Side-chain swaps in a minibinder for a DUF3263 protein

The target is a DUF3263 domain-containing protein from Actinomycetota.

Target sequence: MTPSDGQARRVITERHQAMLEFERNFWTFDEPKESLIRARFQCSADEYYAELNDLLESPEAMEHDPLVVRRLQRQRLRRRRERLDTGTDAQGGTQR

Starting binder: SEELERQIRKSVKFFVKHWKEDEPDLSESEITPLVMEEVLYVHPKEEIDEEALEALIREVIRQ

Folding the sequences together gives this model.
């Protein structure tokens, strides 16, 4: 077996770039975020947020858009705090 | 334009809520530049009156 160029270096994909660009301004659109996610990324909200959470741990994402990545990391921490305070296991992006 | 003003108000409300919840001890004077930076990143800077934006941010913080 010859290993290809598959070392742990993860290059940000066009899909992941589009996810960060969407997160940059999603609240400016009139449609609900979940509807936009399904239309643009062809996946459920749960699948989208699982991908996004993995992407947020990527150094490549931080290099591409540090302001968006830092904001998303702060929002994830806030959602965890809200879960602890209310006893709700919030889906990603909960309104409560 | 009216549409841009609507979108900017949405962004200001989004970021003020974010910073108040994430850093509840920050003062208005500390939150305002953080929100300003975020809004100017999202929207075209050339079309934004920064004095008006600052006043809007402070108004929203006080709500």
């Amino acid at each position: 077996m010859t290993p290809s160029d598959g070392q742990a270096r993860r290059v940000i994909t066009e899909r992941h770039q589009a996810m960060l660009e969407f997160e940059r301004n999603f609240w400016t659109f009139d449609e609900p975020k979940e509807s936009l996610i399904r239309a643009r990324f062809q996946c459920s909200a749960d699948e989208y947020y699982a991908e996004l959470n993995d992407l947020l741990e990527s150094p490549e994402a931080m290099e591409h858009d540090p302001l968006v990545v830092r904001r998303l990391q702060r929002q994830r921490l806030r959602r965890r705090r809200e879960r602890l305070d209310t006893g709700t296991d919030a889906q990603g992006g909960t309104q409560r | 334009s009216e549409e841009l003003e609507r979108q900017i108000r949405k962004s200001v409300k989004f970021f003020v809520k974010h910073w108040k919840e994430d850093e509840p001890d920050l003062s208005e004077s500390e939150i305002t530049p953080l929100v300003m930076e975020e809004v100017l990143y999202v929207h075209p800077k050339e079309e934004i009156d920064e004095e008006a934006l600052e006043a809007l941010i402070r108004e929203v913080i006080r709500q």

Every structure here, and every rise, fall or tie in binding, is computed rather than measured.

On the binder's first helix, H18 hydrogen-bonds to target R74 and rests against Q75. Does H18D make the association less stable? Prediction: no, it becomes more stable, and this mutant becomes the incumbent, the design that further swaps build on. D18 forms salt bridges with target R74 and R78, a hydrogen bond with Q75 and a backbone hydrogen bond with R78. A negative charge probably suits this arginine-rich helix.

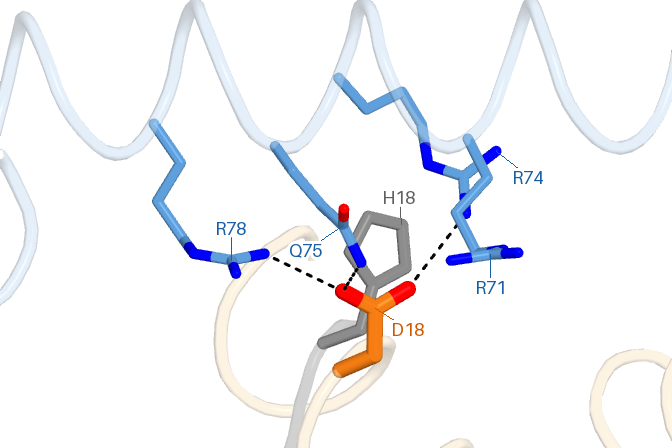
H18D near target R71, R74, Q75 and R78, with the old side chain gray, the new one orange and target residues blue. The close-ups each come from a single predicted structure, whose polar contacts are dashed; the description keeps to bonds found in a majority of the models.

Binder D22, on the first helix, forms salt bridges with target R74 and R78, while binder E38, on the second, pairs with R74. Does combining D22I and E38R enhance binding? Prediction: no, it greatly reduces binding. The mutant cannot be placed reliably on the target. Losing two acids and adding a positive charge near arginines is a plausible cause, though neither swap can be blamed alone.

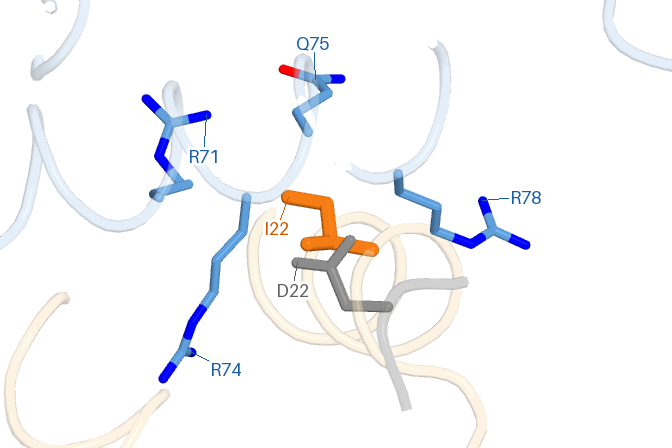
D22I near target R71, R74, Q75 and R78.

M36, on the binder's second helix, has no lasting contact with the target. Would you say M36L raises binding? Prediction: it doesn't; binding is essentially flat, and M36 stays. Leucine finds no steady partner either, which likely explains the tie.

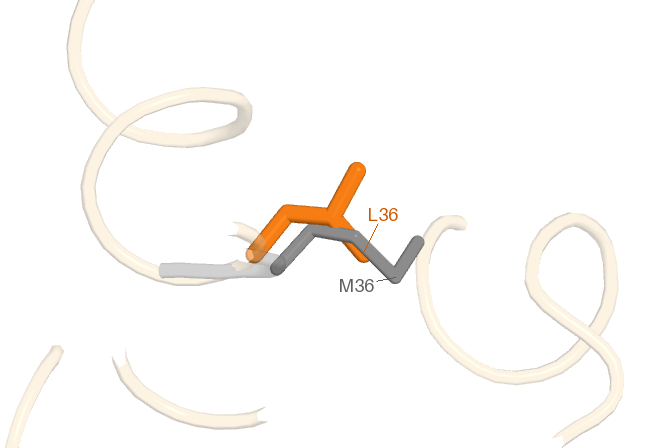
M36L, with no target residue near enough to draw.

On the first helix, binder F14 lies against target F26, W27 and R71, and binder D18 pairs with R74 and R78. Would F14E with D18P be a step backward? Prediction: yes, binding worsens sharply. No trustworthy bound arrangement emerges. Glutamate puts charge against aromatic rings, while proline removes an acid and may distort the helix; either could be responsible.

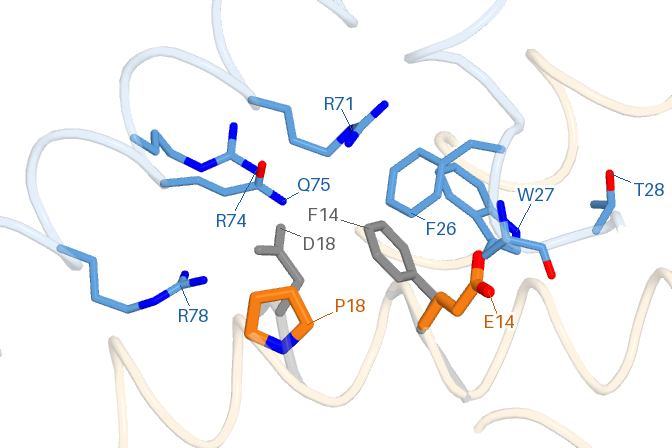
F14E and D18P laid onto the earlier pose, with target F26, W27, T28, R71, R74, Q75 and R78.

W19, on the binder's first helix, leans on target R74. Is the W19Y mutant a stronger binder? Prediction: no, it's weaker. Tyrosine only grazes R74, suggesting that tryptophan's broader ring supports the arginine better.

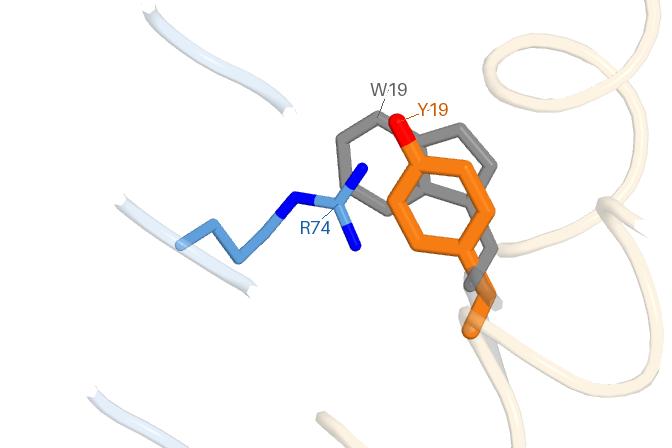
W19Y beside target R74.

One turn earlier, binder F15 sits against target W27 and R71. Does F15Y make the association less stable? Prediction: yes, much less stable. Tyrosine touches the same two residues, so the contacts don't explain the loss. Perhaps its hydroxyl is costly to bury there.

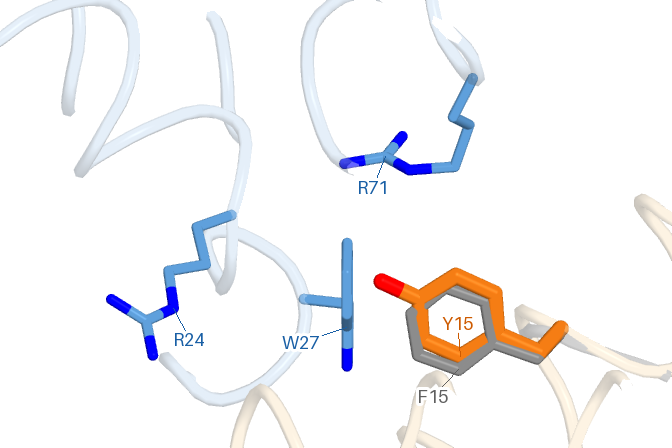
F15Y among target R24, W27 and R71.

Binder S11, also on the first helix, nestles against target W27 and hydrogen-bonds to it. Does S11D enhance binding? Prediction: no, it reduces binding severely. The binder's placement becomes uncertain. A larger, charged side chain probably fits poorly so close to the tryptophan, even though aspartate suits the arginines farther along.

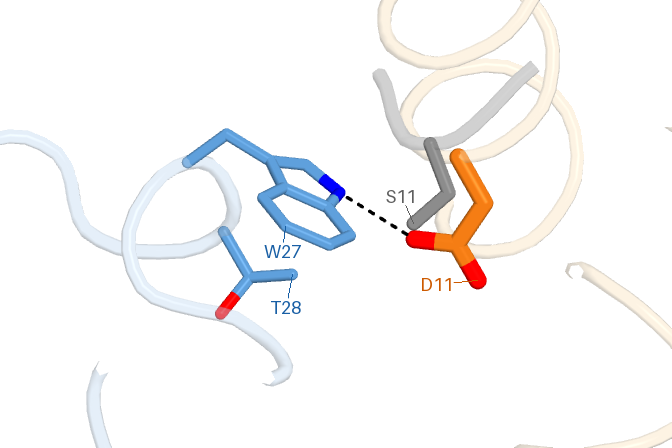
S11D beside target W27 and T28.

E37, on the binder's second helix, has no consistent target partner. Can you say whether E37Q raises binding? Prediction: it doesn't; binding hardly moves, and E37 remains. Glutamine just brushes target L67, so this position seems peripheral.

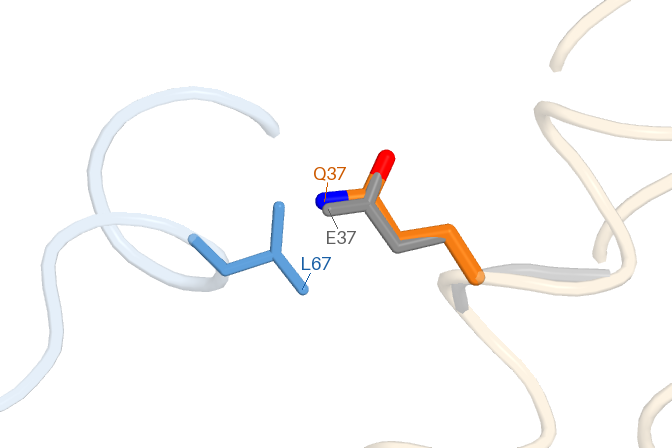
E37Q beside target L67.

Farther along that helix, binder Y41 lies against target R24, D65 and L67, with a hydrogen bond to D65 and a backbone hydrogen bond to R24. Would Y41V be a step backward? Prediction: yes, binding worsens. Valine keeps only the packing against R24, although binder D18 gains contact with target R71. A short, nonpolar side chain apparently cannot span this site or satisfy D65.

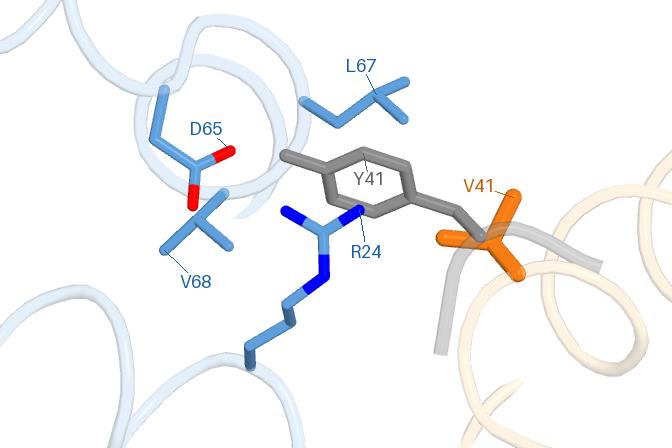
Y41V among target R24, D65, L67 and V68.

The incumbent therefore still has Y41 bonded to target R24 and D65. Is the Y41H mutant a stronger binder? Prediction: yes, far stronger, and it becomes the incumbent. Histidine preserves both hydrogen bonds and touches target R24 and L67, while binder V42 gains a backbone hydrogen bond to R24. The smaller polar ring may let the helix settle more snugly without giving up D65.

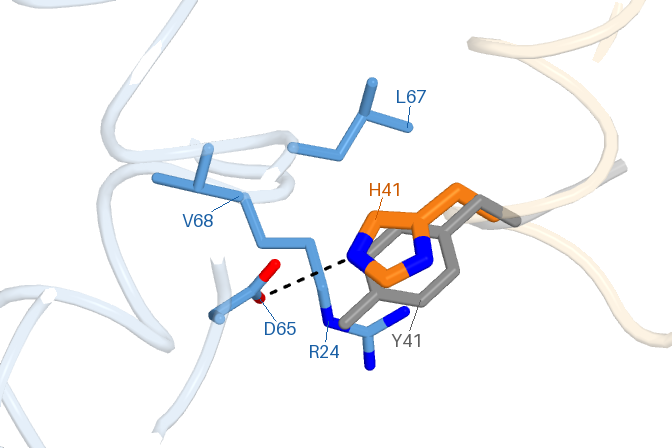
Y41H among target R24, D65, L67 and V68.

Back on the first helix, binder Q7 touches target T28. Does Q7N make the association less stable? Prediction: no, stability is about the same, and Q7 is kept. Asparagine still reaches T28, so either amide seems adequate.

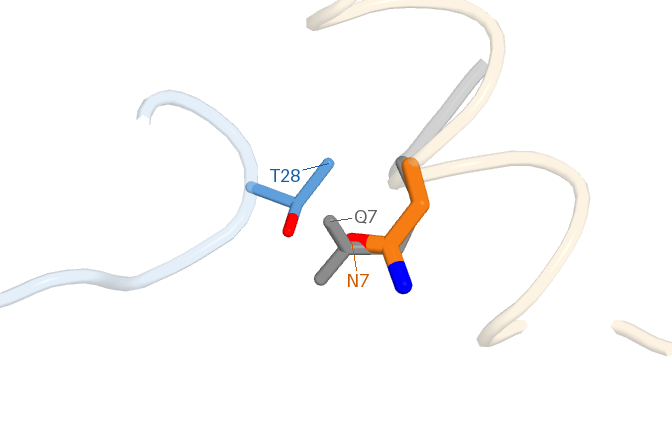
Q7N beside target T28.

Nearby, binder K10 forms a salt bridge with target D30, rests on T28 and hydrogen-bonds to its backbone. Does K10R enhance binding? Prediction: no, binding is practically unaltered, and K10 stays. Arginine keeps the bridge, bonds to the backbones of target T28 and F29, and touches W27. The shared positive charge may matter more than the added contacts.

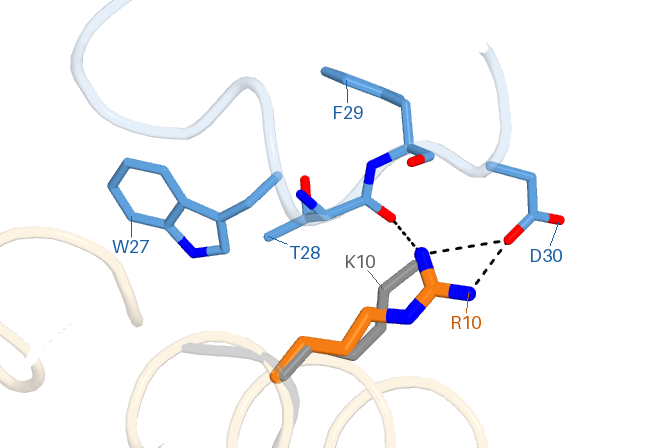
K10R near target W27, T28, F29 and D30.

Binder F15 and V42 meet target W27 from different helices; F15 also touches target R71, and V42 has its backbone bond to R24. Would you say F15V with V42D raises binding? Prediction: it doesn't; it lowers binding steeply. No dependable complex is modelled. Shrinking one hydrophobic side chain and charging another probably undoes the packing around W27, but their shares cannot be separated.

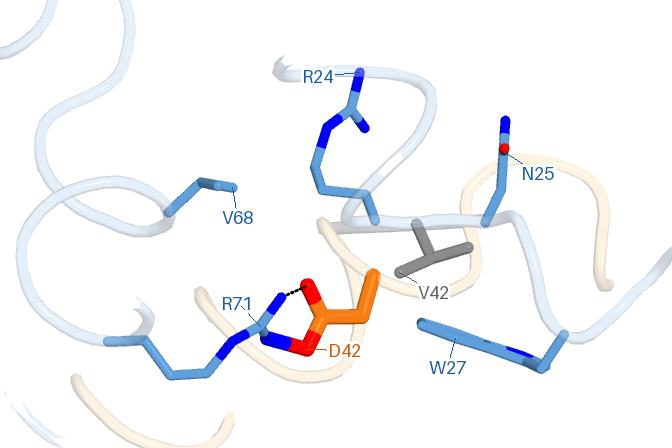
V42D near target R24, N25, W27, V68 and R71.

Binder E23, in a loop, makes no regular target contact, while binder E38 touches target L67 and forms a salt bridge with R74. Would E23Y with E38Q be a step backward? Prediction: no, a step forward, and both swaps enter the incumbent. Y23 merely skims target R74, and Q38 skims R71 and R74. Such faint contacts don't account for the gain, and neither swap can take the credit alone.

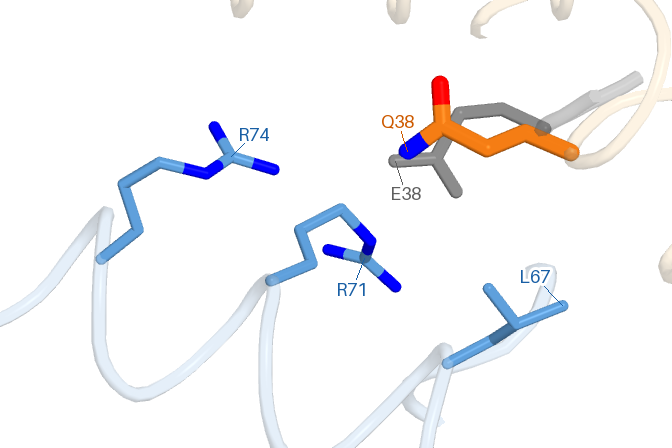
E38Q near target L67, R71 and R74.

On the first helix, binder D18 still pairs with target R74 and R78 and hydrogen-bonds to Q75. Is the D18E mutant a stronger binder? Prediction: no, it's weaker. Glutamate keeps the Q75 bond but pairs with target R71 instead. Binder E21 also loses its packing against target R78, while binder K10 gains contacts with T28. The extra methylene likely carries the charge away from its better partners.

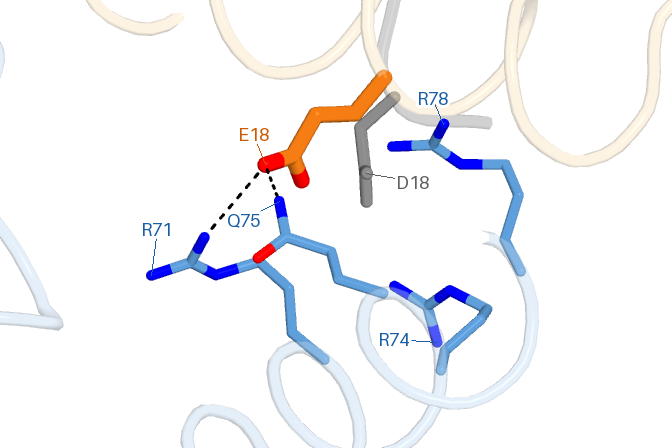
D18E near target R71, R74, Q75 and R78.

One turn on, binder E21 rests against target R78 in a salt bridge, but also lies near the negative target E82. Does E21R make the association less stable? Prediction: no, stability is much the same, and E21 is retained. Arginine pairs with E82 while lying against the positive R78, so attraction and repulsion appear to trade places.

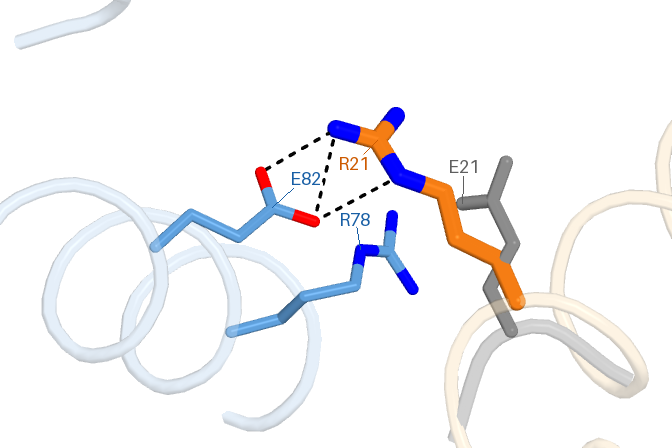
E21R beside target R78 and E82.

The best design overall carries H18D, E23Y, E38Q and Y41H, and is predicted to bind far better than the start.

Final binder: SEELERQIRKSVKFFVKDWKEDYPDLSESEITPLVMEQVLHVHPKEEIDEEALEALIREVIRQ

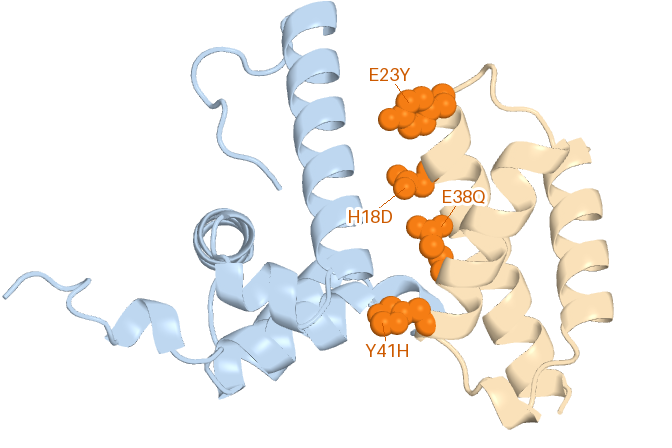
The final complex, with the target pale blue, the binder pale orange and side chains that differ from the start as orange spheres.

What, then, does this target want? Around target W27, the predictions favor uncharged binder residues: phenylalanines at 14 and 15, valine at 42 and a small hydrogen-bonding serine at 11, though 14 and 42 are tested only in paired swaps. Facing target R74 and R78, they favor aspartate at binder 18 and a broad tryptophan at 19, with binder D22 adding salt bridges that extend to target R81. At binder 41, they favor histidine, a compact ring that reaches target R24 and D65. Either lysine or arginine at binder 10 serves target D30, and binder Y23 and Q38 are favored as a pair.

The predictions argue against acids beside target W27, a hydroxyl on binder F15, a smaller ring at 19, a longer acid at 18, valine at 41, and exchanging the acids at 22 and 38 together for a hydrophobic residue and an arginine.